Student: The target is an archaeal adenylate kinase, with this sequence: MNILLLGPPGSGKGTMAVRLQEEFGFIHLSTGNIFRSEMKNETELGLKAKGLIDAGILVPDDITIAMVKSHIKEGTNYLLDGFPRTIGQAEAFPHVDHVIYFEIAKDIVVKRFADRRTCEKEAHGYNLVTLPPKQEDVCDIDGSPLIQRKDDMPDVVSKRFEEYMEKTHPLAEFYRKKGILVSVDAAPAPDVVYEDVRKIVEGLL

The starting minibinder is: QSEEFKERFSNLMNLLFIFFDDDFDDPDDKESEEVSDIYDRLLALKDTGDEAELEEVLEALKAAIYANQ

Modelled complex:
């Protein structure tokens, strides 16, 4: 069974993917890792893909599909990541059985990143609401200052969210119309979101 | 912006997400500052159409893609 996870930056879909692998034994099928493996091993498709990537040209869908198909075993459960990403790819790859779409409002994602703090020295992570430091702006572990990264600022996060939604919304609608998409509210805490995801996946297995 | 530029922009955005989608997924996890910088530079290009910067972003993206090979 092949499950596609969709969700904007900050939705937590990667955290849910890890938990699904741990509980249900799904294999994470990352298109990026497939491309890296094919290029490292200098396969015919890997060398073609490398030439296109080096020129900044999109790898044709037939190459990507052939690579992904060569990594899928019958009777194995996969979590798909990075592919399909376009309607053209989705039409050419009829092997997505279910889609879990992580819904979250932009203002919630913006707030999640705005509350993130990162230790200057070792990049230890904090969140002012969900995982606050013991002392304001001080890392609990090494005592170095906590900073807010430039890419966590509201305007950067908002722009990233909007770009993702512009590209992904048509794909989500494509799968919704096929009747294989289920939406999950990603606004709650990770354990709450996972309970919803877990129940959906149990019903599919 | 020209059709060629729009196509190249779209290609780079797709490459970024193919190789680094999970770097942006969890606000409580670390992500590479390098990858994050590439994303922001690329998004700025949508508005500016700066062809020289697009070439620099391509080289940075390739370097990031190949860093773990």
């Amino acid at each position: 069974m092949n499950i596609l996870l969709l969700g904007p930056p900050g939705s937590g879909k990667g955290t849910m993917a890890v938990r699904l692998q741990e509980e249900f034994g799904f294999i994470h099928l990352s298109t990026g890792n497939i491309f890296r493996s094919e290029m490292k091993n200098e396969t015919e498709l890997g060398l073609k893909a490398k030439g296109l990537i080096d020129a900044g040209i999109l790898v044709p869908d037939d190459i990507t599909i052939a690579m992904v198909k060569s990594h899928i075993k019958e009777g194995t459960n996969y979590l798909l990541d990075g592919f399909p990403r376009t309607i053209g790819q989705a039409e050419a790859f009829p092997h997505v059985d279910h889609v879990i779409y992580f819904e979250i409002a932009k203002d919630i994602v913006v707030k999640r990143f705005a509350d993130r703090r990162t230790c200057e020295k070792e990049a230890h992570g904090y969140n002012l609401v969900t995982l606050p430091p013991k002392q304001e702006d001080v890392c609990d572990i090494d005592g170095s200052p906590l900073i807010q990264r430039k890419d966590d600022m509201p305007d950067v996060v908002s722009k990233r969210f909007e770009e993702y939604m512009e590209k992904t919304h048509p794909l989500a609608e494509f799968y919704r119309k096929k009747g294989i998409l289920v939406s999950v509210d990603a606004a709650p805490a990770p354990d709450v979101v996972y309970e919803d995801v877990r129940k959906i996946v149990e019903g599919l297995l | 912006q020209s059709e060629e530029f729009k196509e190249r922009f779209s290609n780079l955005m797709n490459l970024l997400f193919i190789f680094f989608d999970d770097d942006f997924d969890d606000p409580d996890d670390k992500e590479s500052e390098e990858v994050s910088d590439i994303y922001d530079r690329l998004l700025a290009l949508k508005d500016t159409g700066d062809e020289a910067e697009l070439e620099e972003v391509l080289e940075a993206l390739k370097a990031a893609i190949y860093a773990n090979q």

Tutor: All the structures and binding effects we discuss are computational predictions rather than laboratory measurements.

Student: In the first trial, how does the binder swap Asp28Pro compare with the starting design in affinity?

Tutor: It is predicted to outperform it, and becomes the running best. In the binder's loop, Asp28 only grazes the target's Asn127 and Thr130, whereas proline rests against the target's Arg149. Proline restricts the backbone, so it may steady the loop, though contacts elsewhere also rearrange.

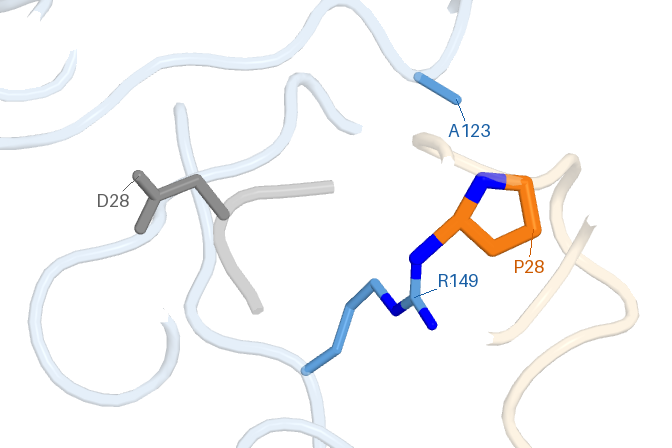
Asp28Pro near target Ala123 and Arg149, with the old binder laid onto the new pose, the old side chain gray, the new one orange and target residues blue. Each close-up shows one of several predicted models, with close polar atoms joined by dashes; some don't hold up in repeat predictions, and the text doesn't count them.

Student: In which direction does Leu12Ile push binding?

Tutor: Nowhere; predicted binding stays about level, so the running best stands. Either side chain in this first-helix position only brushes the target's Gly56. Exchanging similar hydrophobic residues at the fringe of the interface probably changes little.

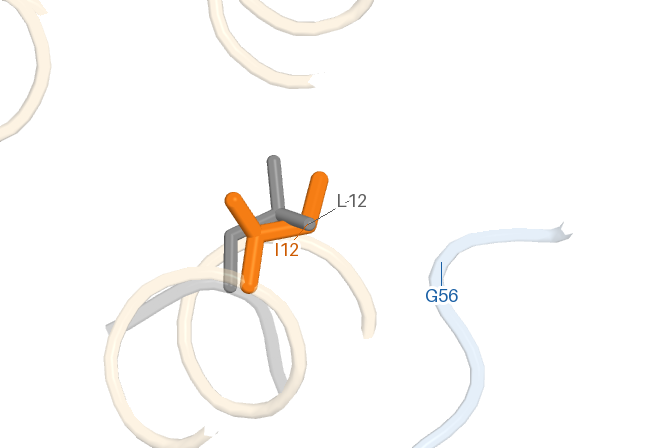
Leu12Ile beside target Gly56.

Student: What consequence does Ser32Asn have for binding?

Tutor: Essentially none is predicted, and Ser32 stays. This second-helix serine lightly touches the target's Arg149 and Asp151, while asparagine finds no lasting contact. There seems to be little to lose here in this pose.

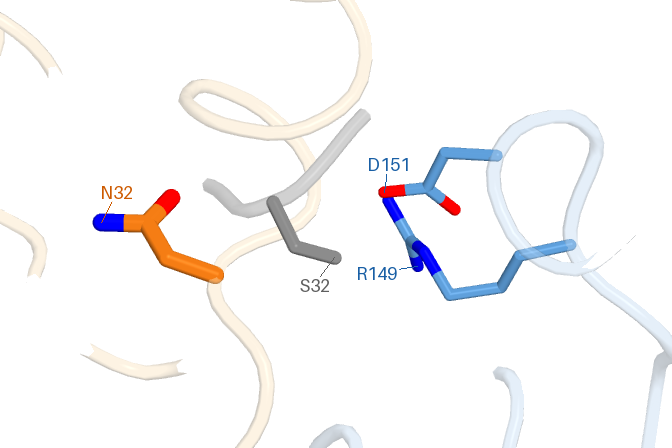
Ser32Asn with target Arg149 and Asp151.

Student: How does a variant with both Phe17His and Phe19Ala compare with the running best?

Tutor: It falls short in predicted affinity and is set aside. Both positions lie in the first helix. His17 keeps phenylalanine's contact with the target's Glu163, adds a hydrogen bond to it and reaches the target's Arg85. Phe19 lies against the target's Phe35, Arg36, Met39 and Ile53, but alanine retains only the Phe35 packing and a backbone hydrogen bond to Arg36. Stripping a large ring from that mostly hydrophobic patch is a plausible cause, but the pose shifts and neither swap is tried alone.

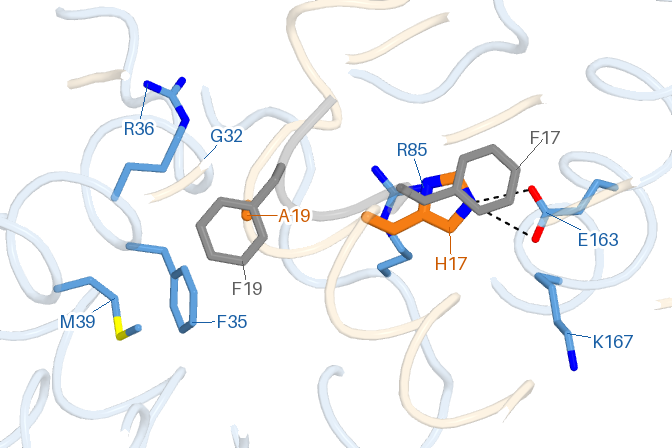
Phe17His and Phe19Ala with target residues including Phe35, Arg36, Met39, Arg85 and Glu163.

Student: Which way does Asn11Met move binding?

Tutor: Downward, in the prediction, so Asn11 stays. From the first helix, asparagine only skims the target's Gly56, Ile57 and Leu58, while methionine packs against them. However, the binder's Leu15 trades the target's Gly56 and Leu58 for Ile53, and the binder's Tyr66 stops packing against the target's Asp54. The longer side chain may unsettle its neighbours, though the contacts give no clear explanation.

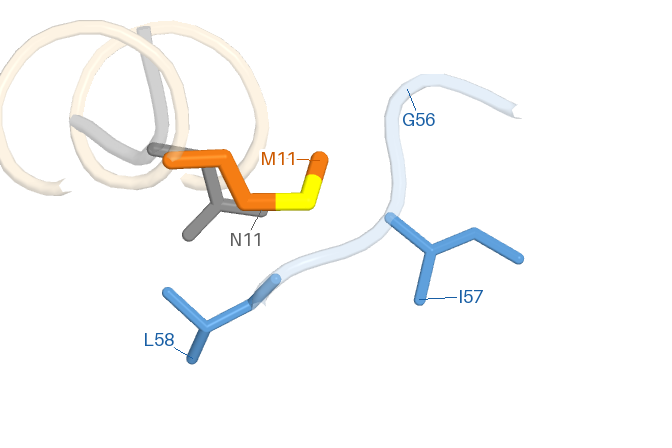
Asn11Met beside target Gly56, Ile57 and Leu58.

Student: What does Leu43Gln do to binding?

Tutor: Predicted binding is about unchanged, and the swap is not kept. Leucine, in the second helix, leans on the target's Lys159, whereas glutamine hydrogen-bonds to the target's Glu163. A polar contact may simply compensate for the lost packing on this charged surface.

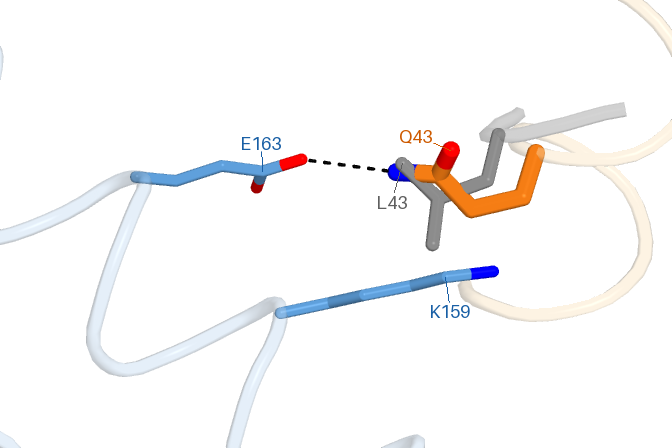
Leu43Gln with target Lys159 and Glu163.

Student: How does Asp21Ala together with Asp23Glu measure up?

Tutor: Its predicted affinity is below that of the running best, so both loop aspartates stay. Asp21 forms a salt bridge with the target's Lys13, although it also sits near the target's negatively charged Asp81. Alanine loses both interactions and hardly reaches the target's Gly82. Neither residue at position 23 holds a steady contact. The missing salt bridge is the likelier cause, but the pair cannot be separated.

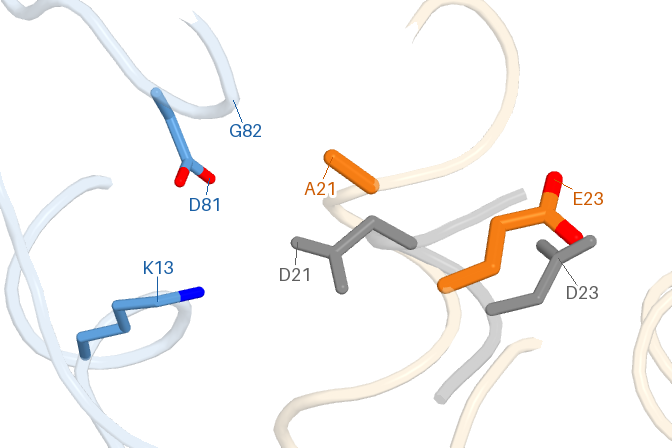
Asp21Ala and Asp23Glu with target Lys13, Asp81 and Gly82.

Student: In which direction does Gln69His push binding?

Tutor: Neither way, by the prediction, and the running best stands. Glutamine at the binder's C-terminus grazes the target's Met39 and Lys40, and histidine settles against the target's Arg36. Chain ends are often mobile, which may limit what such a contact is worth.

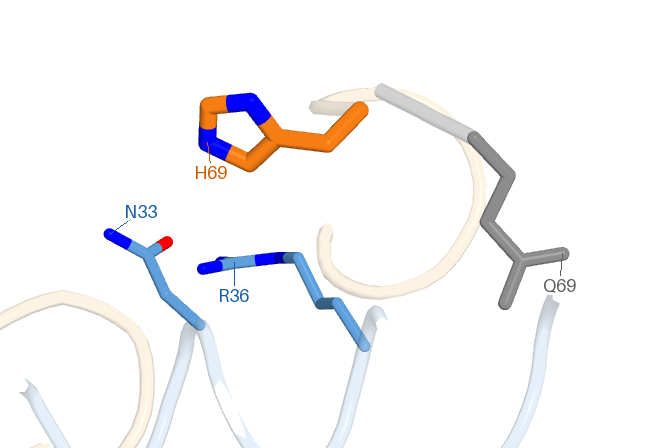
Gln69His near target Asn33 and Arg36, with the old binder laid onto the new pose.

Student: What follows from combining Phe20Trp and Ser36Gly?

Tutor: Predicted binding becomes stronger, and both swaps join Pro28 in the running best. In the loop, tryptophan only brushes the target's Arg36, as phenylalanine does. In the second helix, Ser36 touches the target's Asp151 and hydrogen-bonds to its Arg160, while glycine bonds to Arg160 through the backbone.

The pose also shifts: the binder's Asn14 gains a hydrogen bond to the backbone of the target's Val59, and the binder's Asp22 is no longer close to the like charge of the target's Asp81. The benefit may come from this reseating, and neither swap can take the credit alone.

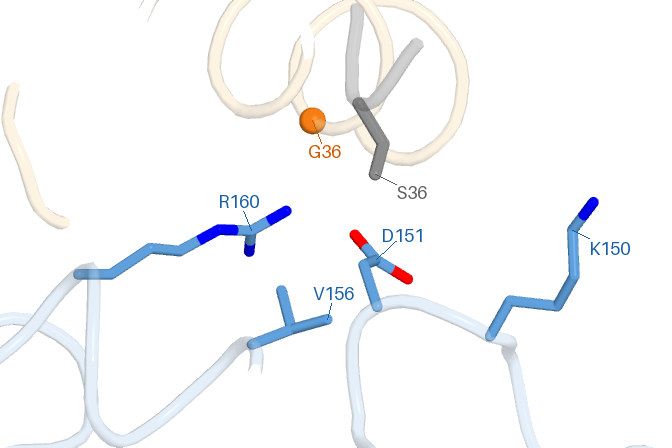
Ser36Gly with target Lys150, Asp151, Val156 and Arg160.

Student: How does Glu33Arg compare with the running best?

Tutor: It matches it closely in predicted affinity and is not carried forward. Both second-helix side chains lie against the target's Arg149, though arginine brings a like charge. Elsewhere, the binder's Asp21 loses a salt bridge with the target's Arg85, and the binder's Lys30 gains one with the target's Glu122. These changes may offset each other.

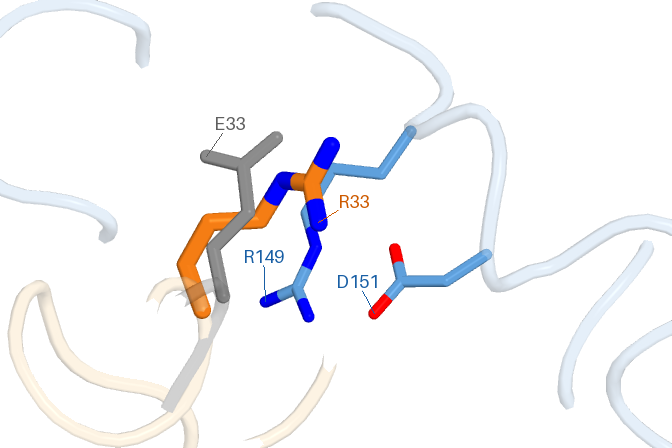
Glu33Arg with target Arg149 and Asp151.

Student: Which way does Asp22Ser move binding?

Tutor: Sharply downward, in the prediction, so Asp22 stays. In the running best, this loop aspartate forms a salt bridge with the target's Arg85 and packs against its Tyr164. Serine gives up both for a hydrogen bond to the target's Asp81. The binder's Asn14 and Ile18 also lose their hold on the target's Val59. This suggests that the carboxylate anchors the loop and nearby helix in a way a neutral hydroxyl cannot.

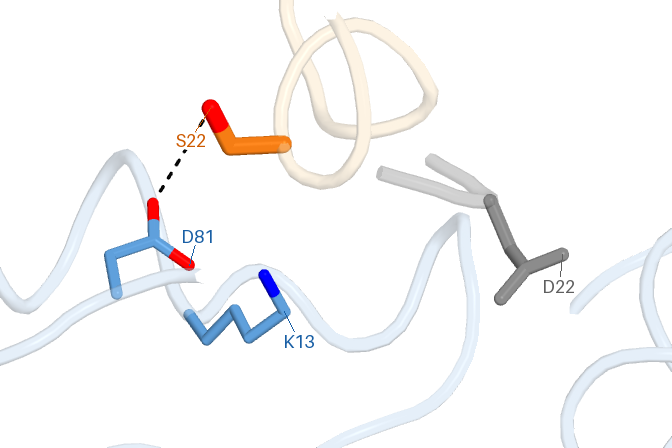
Asp22Ser near target Lys13 and Asp81, with the old binder laid onto the new pose.

Student: What consequence does Gln69Leu have?

Tutor: Predicted binding hardly changes, and Gln69 stays. Glutamine has no stable contact in this pose, while leucine lies against the target's Arg36 and Met39. As with histidine, extra contact at the chain end seems to earn little.

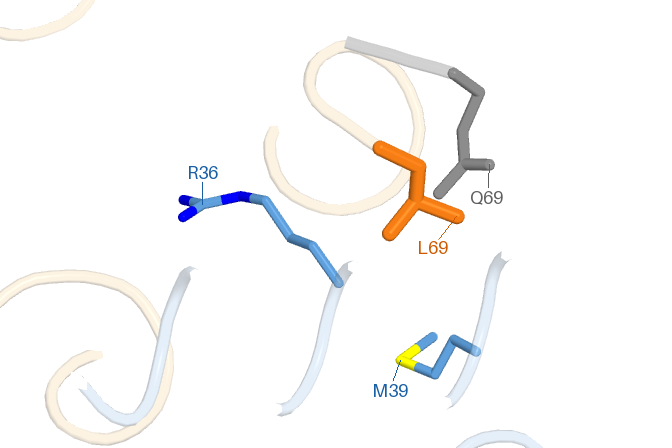
Gln69Leu with target Arg36 and Met39.

Student: How does Glu33Val with Leu43Glu compare?

Tutor: It is predicted to bind less well than the running best, and neither swap is kept. Val33 retains the contact with the target's Arg149, adds a backbone hydrogen bond to it and reaches the target's Thr118 and Ala123. Leu43 packs against the target's Lys159 and Glu163, whereas glutamate forms a salt bridge with the lysine but sits near the like charge of Glu163.

The pose shifts, and the binder's first helix loses contacts with the target's Ile53, Val59 and Arg85. Repulsion may contribute, as may valine's poor fit to helices, but neither is isolated.

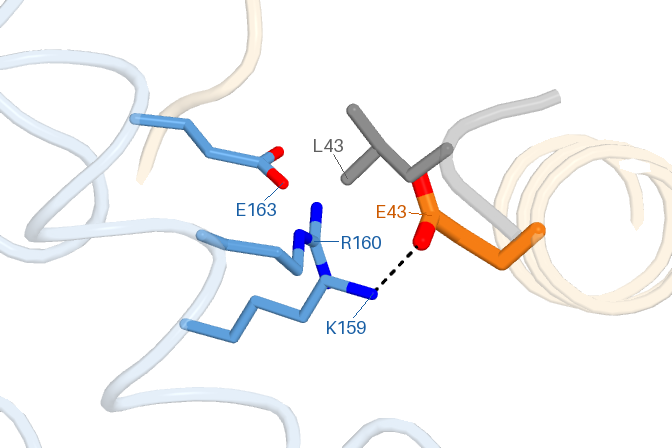
Leu43Glu with target Lys159, Arg160 and Glu163.

Student: In which direction does Leu15Ile push binding?

Tutor: Upward, in the prediction, and it joins the running best. Both residues pack from the first helix against the target's Ile53 and Gly56. With isoleucine, the binder's Asn11 gains a hydrogen bond to the backbone of Gly56, and the binder's Ile18 packs against the target's Thr31. Branching closer to the backbone may seat the helix more snugly.

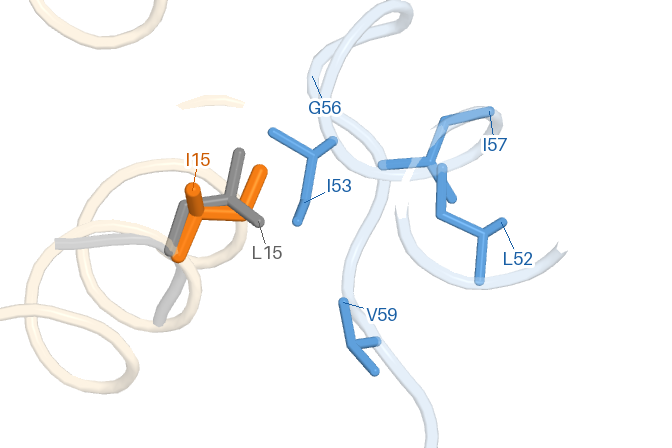
Leu15Ile with target Leu52, Ile53, Gly56, Ile57 and Val59.

Student: What does Lys62Ser do to binding?

Tutor: Predicted binding becomes weaker, so Lys62 stays. This third-helix lysine lies along the target's Asp54 and hydrogen-bonds to its backbone, while serine scarcely reaches it. The binder's Asp21 also loses its salt bridge with the target's Arg85, and the binder's Ser32 loses a hydrogen bond to the target's Arg149. Lysine's length probably helps it span the gap.

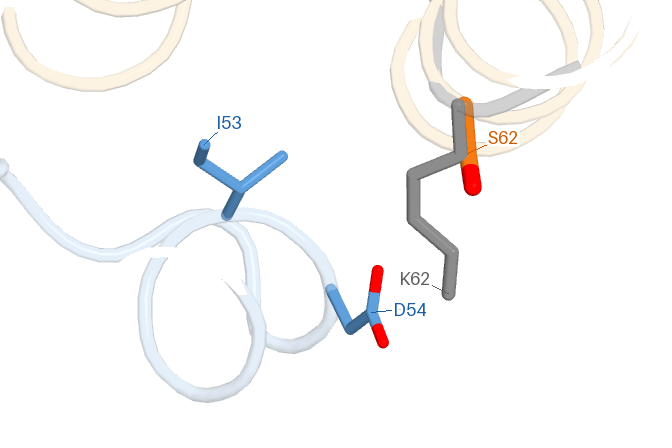
Lys62Ser with target Ile53 and Asp54.

Student: How does Leu43Gln compare when made on the current running best?

Tutor: The predicted affinities are close, and leucine stays. Leucine contacts the target's Lys159 and Glu163, glutamine only Glu163. The binder's Tyr39 gains a hydrogen bond to that glutamate, while the binder's Lys46 loses its salt bridge to it. Again the position seems to tolerate a neutral polar side chain.

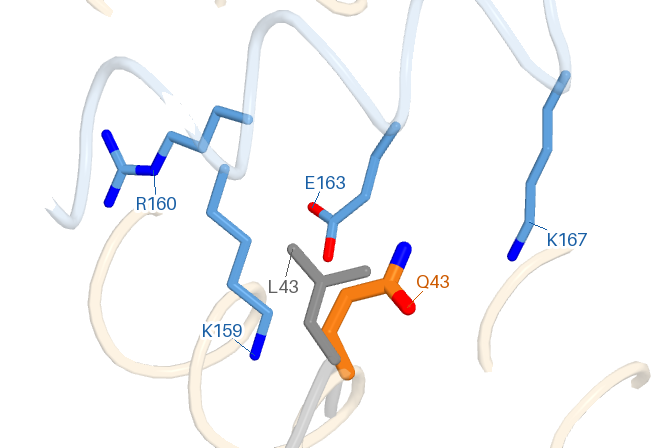
Leu43Gln with target Lys159, Arg160, Glu163 and Lys167.

Student: Which design is best overall?

Tutor: The one carrying Leu15Ile, Phe20Trp, Asp28Pro and Ser36Gly. It is predicted to bind far better than the start, with a confidently modelled interface.

Its sequence is: QSEEFKERFSNLMNILFIFWDDDFDDPPDKESEEVGDIYDRLLALKDTGDEAELEEVLEALKAAIYANQ

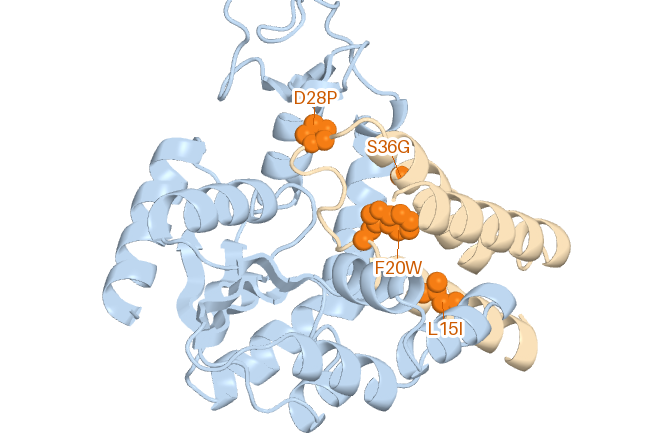
The whole final complex, with the target pale blue, the binder pale orange and the side chains that differ from the start as orange spheres.

Student: What does this target want from a binder?

Tutor: The predictions favor hydrophobic side chains on the binder's first helix, with Ile15, Ile18 and Phe19 covering the patch around the target's Phe35, Met39, Ile53 and Val59. Beside them, the binder's Asn11 and Asn14 hydrogen-bond to the target's backbone.

In the binder's loop, they favor acids facing the target's Lys13 and Arg85, with the clearest evidence for Asp22, along with proline at position 28. Trp20 and Gly36 are supported only as a pair. The binder's second helix offers Asp40, Lys46 and Asp47 to the target's Arg160, Glu163 and Lys159 respectively, though no trial changes them. On the third helix, a long lysine at position 62 is favored for reaching the target's Asp54.

The predictions argue against serine at binder positions 22 or 62 and methionine at 11. Less firmly, since these come from paired swaps, they discourage alanine at 19 or 21 and glutamate at 43. The swaps tried at 12, 32 and 69 make little difference, so added contact alone is no guide to stronger predicted binding.